Researcher: The target is the YjcQ protein from Eubacteriales: MLTKEAKTVLYQLYKEYLVRRDGNVSRSRAKCFSSAESIHASLFPDWSLEDVEDVLRELGRNGFLDNSYADDTIYDCSLSDVAIVKMENQKKETLLTVADFISKFIP

The starting minibinder is: SNIPAMSPDELARFIKQTKLNIKQAKINIKQLKFIYNNDGDSATRLIALIMINILKRIIVMLKRLLAEAQKKQAQ

Computed backbone of the complex, before any changes:
């Protein structure tokens, strides 16, 4: 469904969202990441800007980001509500599944 | 474990299930490492790390049991 690179970027954006929420930033503002250039500079400086742009477009096509374009580039990018819910559910399911597995060996 | 008392059929099933449990434990560790490396919440990262360490100990135990069961099966 998603490439490895796209999963990496999605999880890093979700991590930044959670850090902002812990810092008392509202949900509506915490999910906003500005431009692809900003994301590249702040979160993925070791990647090429082109690779970051490509991954953000992939995430947008898959419904995980709400992207706005100007001059053939992403000038504004935010986590979709679908992405936030999916990430929370996936995290919860993983933790519950692993706890259940562990319980089979440790009473 | 009760490996010495197992019949050949019980032993074969135990070996198969133990291999599956080791594989599942490794998959669980990979998923938890992703959470540990990427989650923004410190409490969640700590929980993931604790679970990883427990799973590592479970894998060590399961590998020892598997080796014992395979040795008995070869007899």
């Amino acid at each position: 469904m998603l490439t490895k690179e796209a999963k990496t970027v999605l999880y890093q954006l979700y991590k930044e969202y959670l850090v902002r929420r812990d810092g008392n930033v509202s949900r509506s503002r915490a999910k906003c990441f500005s431009s692809a250039e900003s994301i590249h500079a702040s979160l993925f400086p070791d990647w090429s800007l082109e690779d970051v742009e490509d991954v953000l477009r992939e995430l947008g096509r898959n419904g995980f980001l709400d992207n706005s374009y100007a001059d053939d580039t992403i000038y504004d990018c935010s986590l979709s509500d679908v992405a936030i819910v999916k990430m929370e559910n996936q995290k919860k399911e993983t933790l519950l599944t692993v706890a259940d597995f562990i319980s089979k060996f440790i009473p | 474990s009760n490996i010495p008392a197992m019949s050949p059929d019980e032993l074969a099933r135990f070996i198969k299930q133990t291999k599956l449990n080791i594989k599942q434990a490794k998959i669980n560790i990979k998923q938890l490492k992703f959470i540990y490396n990427n989650d923004g919440d410190s409490a969640t990262r700590l929980i993931a790390l604790i679970m990883i360490n427990i799973l590592k100990r479970i894998i060590v135990m399961l590998k020892r049991l598997l080796a014992e069961a395979q040795k008995k099966q070869a007899q």

Modeller: Every effect on binding described here, like every structure, is computed rather than measured.

Researcher: K33E changes a residue in the binder's first helix that has no steady contact with the target. Is the variant predicted to be tighter or looser than the starting sequence?

Modeller: Neither; predicted affinity is about the same, so the start remains the parent sequence. E33 also makes no lasting contact, which probably explains why reversing the charge matters so little. Elsewhere, binder N38 comes against target K15.

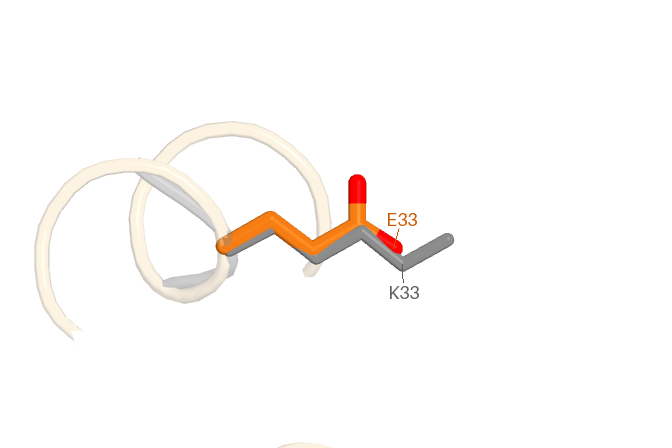
K33E, with the old binder overlaid on the new pose, the old side chain gray and the new one orange; target residues, blue in close-ups, are too distant to appear here. Each close-up shows one of several predicted models, with close polar atoms joined by dashes; the text counts only contacts that most of the models share.

Researcher: In the binder, N28 in helix 1 touches target V98, and M51 in helix 2 touches target V98, A99 and I102. Should N28F with M51Q count as a gain-of-binding variant?

Modeller: No, the predicted effect is neutral, and neither mutation is kept. F28 spreads across target T97, V98 and F101. Q51 loses A99, keeps V98 and I102, and hydrogen-bonds to the target's L95 backbone. The pairing hides what each does alone.

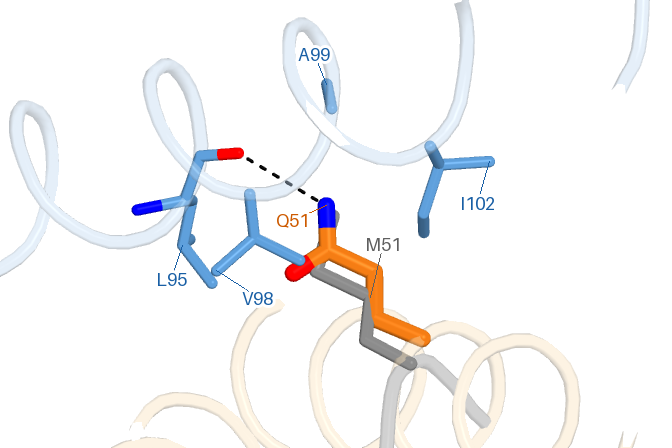
M51Q beside target L95, V98, A99 and I102.

Researcher: N21D and I27K both lie in helix 1, where N21 rests against target F105 and I27 has no steady partner. Is this variant a stronger binder than the parent sequence?

Modeller: No, it is modelled as equivalent, and the parent stays. D21 still meets F105, and K27 stays free of the target. Both positions seem to tolerate a charge.

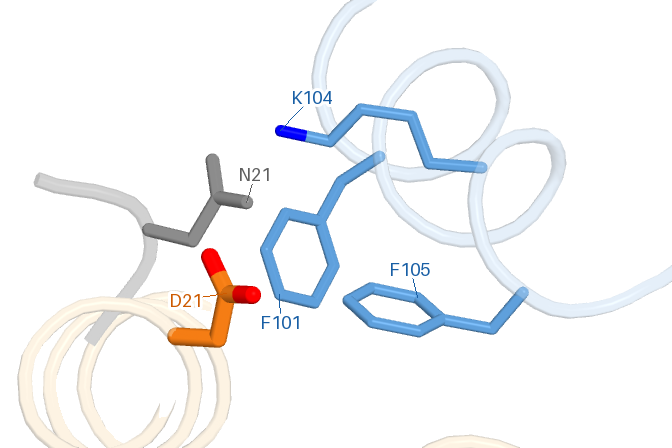
N21D with target F101, K104 and F105.

Researcher: Binder I35, in helix 1, contacts target K91, T94 and L95, while D41, in the loop between the helices, has no steady contact. Where does I35L with D41E land relative to the parent sequence?

Modeller: Above it in predicted binding, so it becomes the parent sequence. L35 keeps K91 and L95 but lets go of T94, and E41 forms a salt bridge with K91. Glutamate's extra methylene may supply the reach, though leucine's different branching could also contribute.

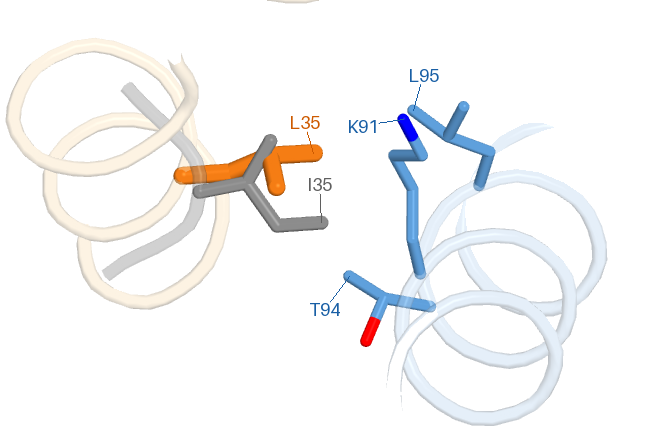
I35L among target K91, T94 and L95.

Researcher: In helix 1, N28 touches target V98, and N38 only grazes target K15. Tell me whether N28I with N38A leaves binding better or worse.

Modeller: Worse, by prediction, and both are dropped. I28 adds target F101 to V98, and A38 still just brushes K15. These contacts don't explain the loss.

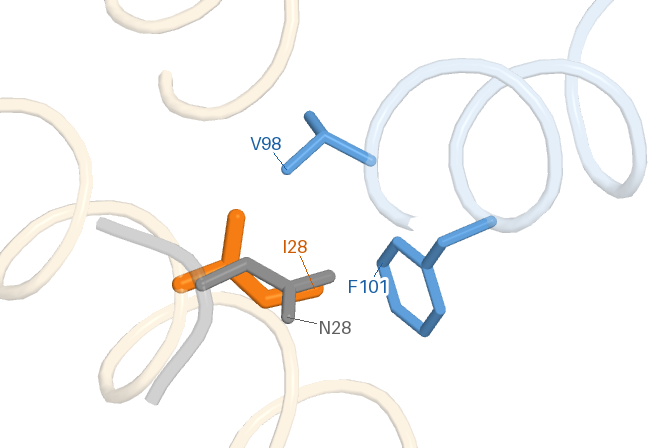
N28I next to target V98 and F101.

Researcher: Binder A25 in helix 1 lies against target F101, and L62 in helix 2 against target F105. Does the variant with A25L and L62P bind more tightly than the parent sequence?

Modeller: No; computed binding is weaker, so the parent stands. L25 keeps F101, but P62 and its neighbour M61 both lose F105. Binder L55 gains target V98, while binder F34 loses target Y11 and binder N37 loses a backbone hydrogen bond with target K15. Proline lacks the amide hydrogen that a helix relies on, making it a plausible cause, although crowding by L25 cannot be excluded.

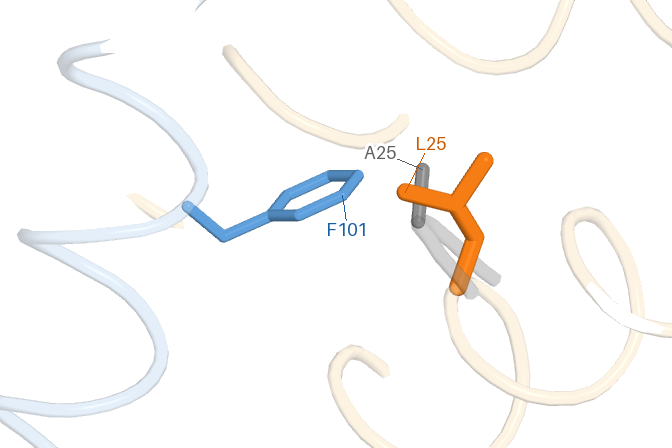
A25L against target F101.

Researcher: N21K and D39E alter two helix 1 residues, N21 touching target F105 and D39 forming a salt bridge with target K91. Is this variant tighter or looser?

Modeller: Tighter in the prediction, and both mutations join the parent sequence. K21 still lies on F105, and E39 keeps the bridge to K91. Binder N38 gains target Y11, but binder E41 loses its own K91 bridge and nears target D22, while binder R45 nears target K15, both like-charge pairings. The longer side chains at 21 and 39 may meet their partners more comfortably, but neither can take the credit alone.

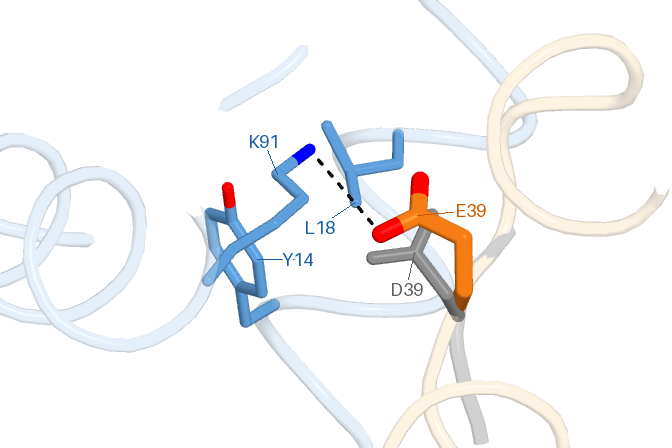
D39E with target Y14, L18 and K91.

Researcher: In helix 2, L55 contacts target F101 and I102, and I58 contacts target I102 and F105. Should L55K with I58F be considered a gain-of-binding variant?

Modeller: No, it is predicted to lose a great deal of binding and is set aside. The variant cannot be placed reliably on the target, so its contacts are unknown. Burying a lysine among hydrophobic residues is generally costly, and phenylalanine may be too bulky at 58; either could be responsible.

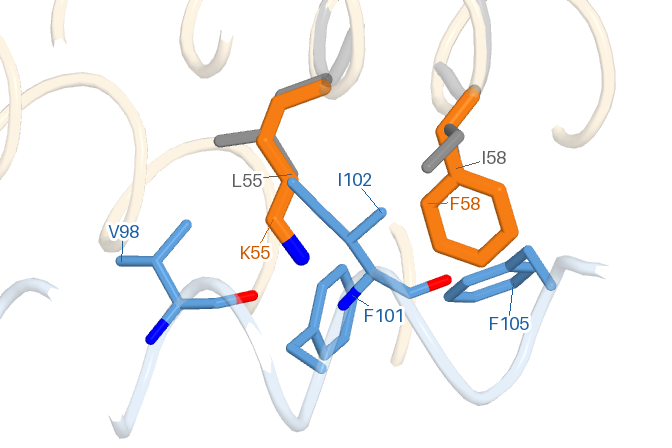
L55K and I58F overlaid on the parent's pose, with target V98, F101, I102 and F105.

Researcher: Helix 1 residue F34 touches target Y11, and L35 touches target K91 and L95. Is F34M with L35E a stronger binder than the parent sequence?

Modeller: No, it is expected to be weaker and isn't kept. M34 retains Y11. E35 contacts target Y11, K91 and T94 and hydrogen-bonds to Q90 and T94, but leaves L95. Nearby, binder Q31 and L32 gain contacts while N37 and N38 lose theirs. The new hydrogen bonds may not repay the cost of stripping water from a carboxylate, and losing the ring at 34 could matter too.

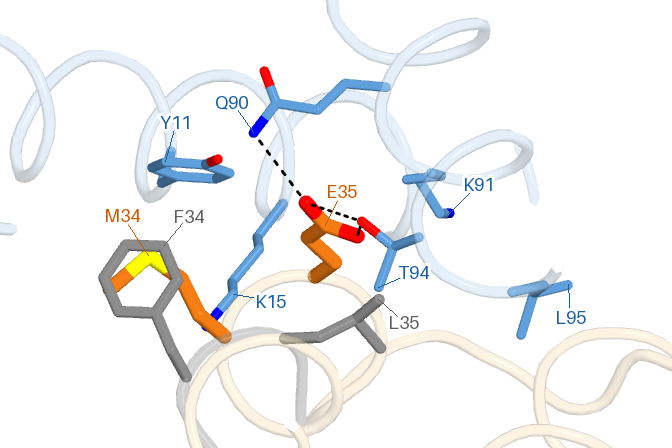
L35E and F34M with target Y11, K15, Q90, K91, T94 and L95.

Researcher: Q24Y is a single mutation in helix 1, where the glutamine rests on target F101. Where does it land relative to the parent sequence?

Modeller: Below it in computed binding, so Q24 stays. Y24 touches the same F101, and binder E41 moves away from the like charge of target D22. Neither accounts for the drop, but placing one aromatic ring beside another evidently guarantees nothing.

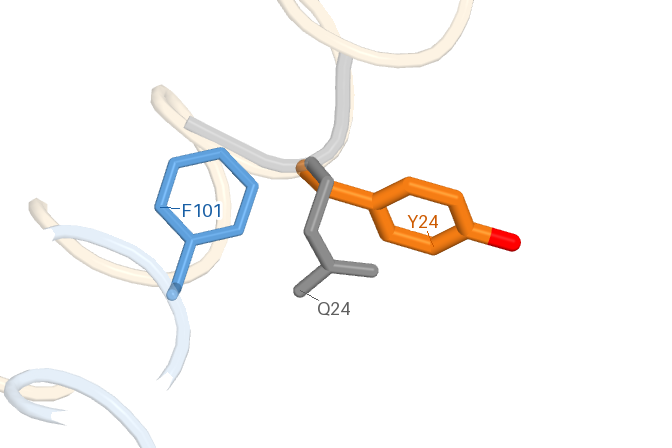
Q24Y beside target F101.

Researcher: Binder L35 in helix 1 sits against target K91 and L95, and loop residue G40 skims target K15, L18, V19 and D22. Does L35Y with G40K leave binding better or worse?

Modeller: Far worse, as modelled, and the parent is unchanged. Y35 touches K91 and T94 but not L95, and K40 forms a salt bridge with D22. Binder N38 shifts from target Y11 to K15, and binder N37 loses its backbone hydrogen bond. Tyrosine may be too large here, or the loop may need glycine's backbone freedom; the new bridge does not rescue the pair.

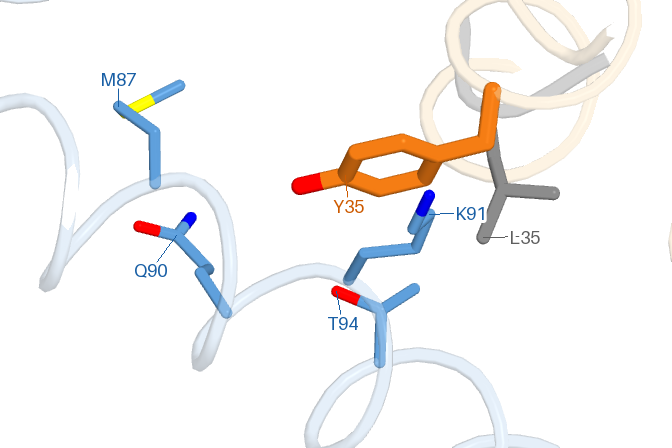
L35Y, with the old binder overlaid on the new pose, near target M87, Q90, K91 and T94.

Researcher: At the end of helix 1, N38 contacts target Y11 and E39 pairs with target K91. Does N38I with E39D bind more tightly than the parent sequence?

Modeller: No; predicted binding is weaker, and neither is carried forward. I38 makes only glancing contact with target Y11, Y14, K15, L18 and M87. D39 keeps the salt bridge and touches L18, while binder E41 and T44 add polar links to K91. The looser fit against Y11 or the shorter acid may outweigh those additions.

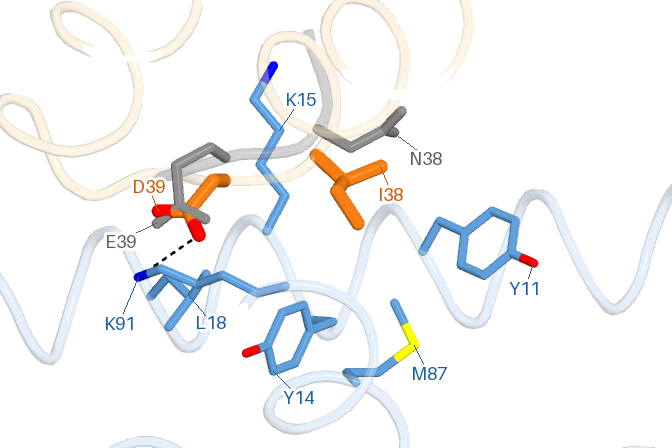
E39D and N38I with target Y11, Y14, K15, L18, M87 and K91.

Researcher: Q24D and N38W change helix 1 residues that touch target F101 and Y11, respectively. Is the variant a tighter or a looser binder?

Modeller: Much looser, according to the prediction, so both are discarded. D24 and W38 keep those same partners, and the like-charge pairings of binder E41 and R45 disappear, so the contacts offer no explanation. A carboxylate against a phenyl ring, or tryptophan's bulk, might be the burden.

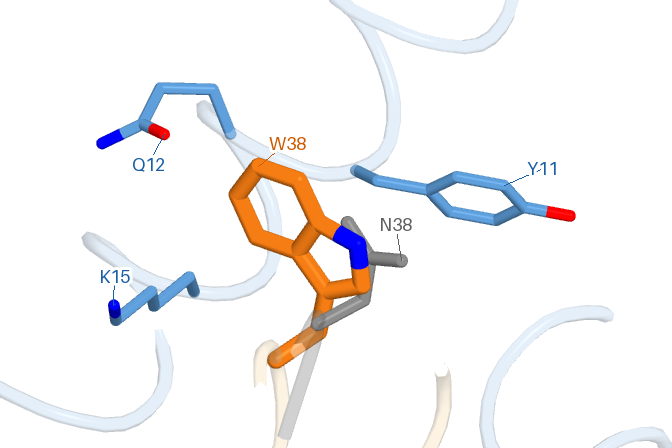
N38W near target Y11, Q12 and K15.

Researcher: P4, in the binder's N-terminal loop, has no steady target contact, and E39 in helix 1 bridges to target K91. Is P4D with E39D a gain-of-binding variant?

Modeller: No, it loses predicted binding, and the parent holds. D4 has no steady partner either. D39 keeps the bridge and binder E41 also pairs with K91, but binder N38 loses target Y11. Both variants that restore aspartate at 39 fall behind, suggesting it suits this site less than glutamate, though each carries a second mutation.

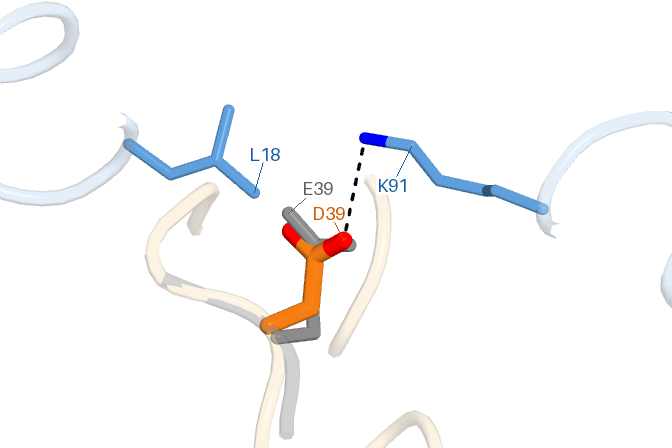
E39D with target L18 and K91.

Researcher: L32 in helix 1 touches target V98, and L55 in helix 2 touches target F101 and I102. Is L32E with L55F stronger than the parent sequence?

Modeller: No, it is computed to be far weaker and is dropped. No dependable bound arrangement emerges. A charge facing V98 or an oversized ring at 55 could disrupt the hydrophobic centre of the interface. Both variants replacing L55 fare very badly, but neither isolates it.

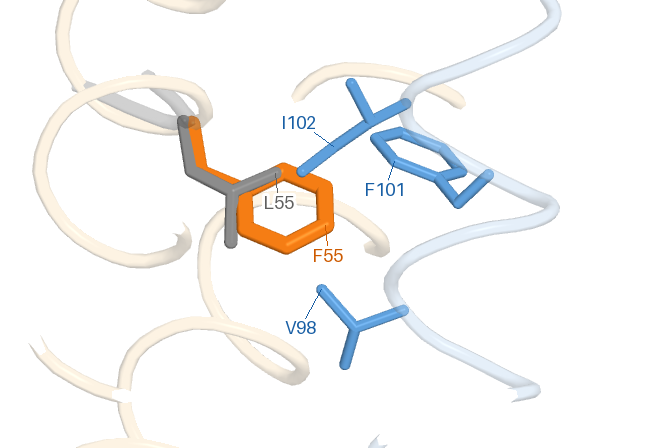
L55F overlaid on the parent's pose, with target V98, F101 and I102.

Researcher: N28F and M51Q now come together on the current parent sequence, where helix 1's N28 touches target V98 and helix 2's M51 touches target L95, V98, A99 and I102. Where does this variant land?

Modeller: Below the parent in predicted binding, although the same pair is neutral on the starting sequence. It isn't kept. F28 again covers T97, V98 and F101 of the target, and Q51 again hydrogen-bonds to the L95 backbone while keeping V98 and I102. In this parent M51 also lies against L95, so there may be more to lose by replacing it.

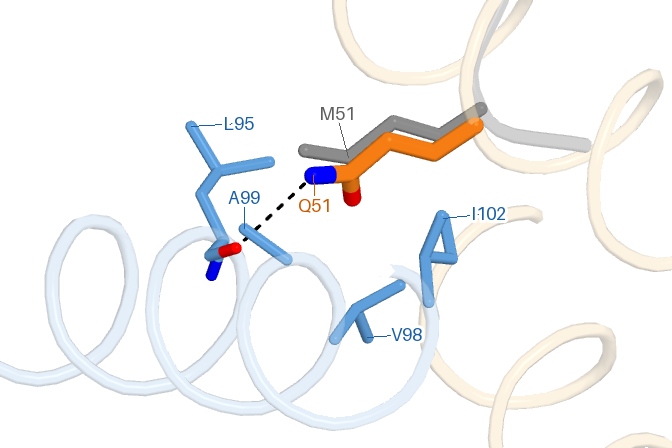
M51Q among target L95, V98, A99 and I102.

Researcher: Take N28F alone, replacing the helix 1 asparagine that touches target V98. Tell me whether binding is better or worse.

Modeller: Worse in the model, so N28 stays. F28 reaches target T97, V98 and F101, while binder N38 loses target Y11. Here the loss belongs to N28F itself. The ring may nudge the helix out of its preferred position, and none of the variants with a larger hydrophobic residue at 28 improves on its parent.

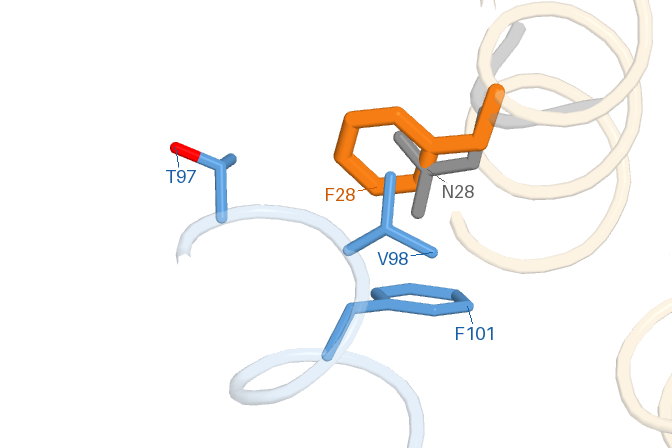
N28F against target T97, V98 and F101.

Researcher: E39L replaces the helix 1 glutamate that forms a salt bridge with target K91. Does this variant bind more tightly than the parent sequence?

Modeller: Yes, it is predicted to bind more tightly, and the mutation is kept. L39 nestles among target Y11, Y14, M87, Q90 and K91, with a backbone hydrogen bond to K91. The like-charge pairings of binder E41 and R45 also disappear. The site appears to be largely a hydrophobic pocket, and filling it seems worth more than pairing with the lysine's charge.

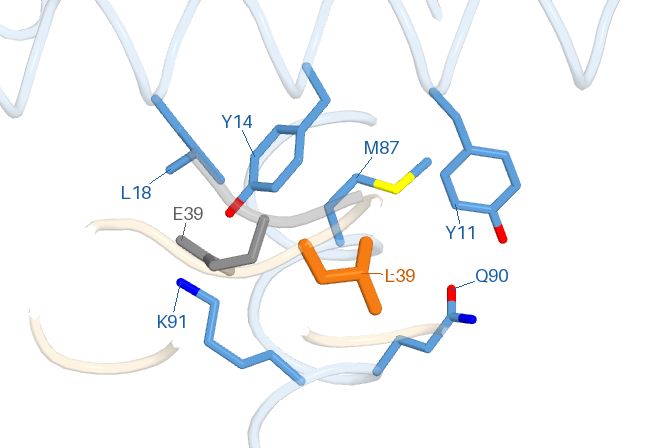
E39L with target Y11, Y14, L18, M87, Q90 and K91.

Researcher: Which design ranks highest overall?

Modeller: That E39L variant, whose sequence is: SNIPAMSPDELARFIKQTKLKIKQAKINIKQLKFLYNNLGESATRLIALIMINILKRIIVMLKRLLAEAQKKQAQ

Relative to the start it carries N21K, I35L, D39L and D41E. Its predicted binding is far better, and its interface is modelled with confidence. Binder E41 again forms a salt bridge with target K91, and binder S42 hydrogen-bonds to target D22.

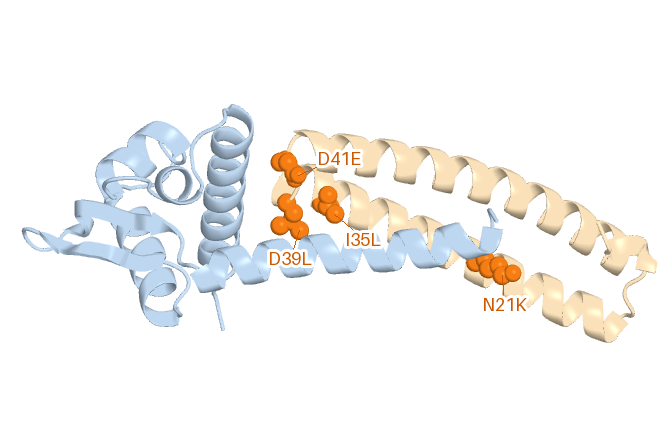
The whole final complex, with the target pale blue, the binder pale orange and the side chains that differ from the start as orange spheres.

Researcher: What does this target want from a binder?

Modeller: The predictions favor a close hydrophobic fit along the target helix bearing L95, V98, F101, I102 and F105. Binder L32, M51, I54, L55, I58, M61 and L62 cover that face, joined by K21, Q24, A25 and N28. Toward target Y11 and K91, they favor leucine at binder position 39, the only gain traced to a single mutation. Around it, the best design has phenylalanine at 34, leucine at 35, asparagine at 38, glycine at 40 and a glutamate at 41 that reaches K91.

They disfavor tyrosine at binder position 24 and phenylalanine at 28. With less certainty, because these mutations come in pairs, they also argue against charges at 24, 32, 35 or 55, bulkier residues at 35, 38, 40, 55 or 58, and proline in helix 2. Overall they favor side chains that match the size and polarity of their site, since added contacts or salt bridges alone often bring no predicted gain.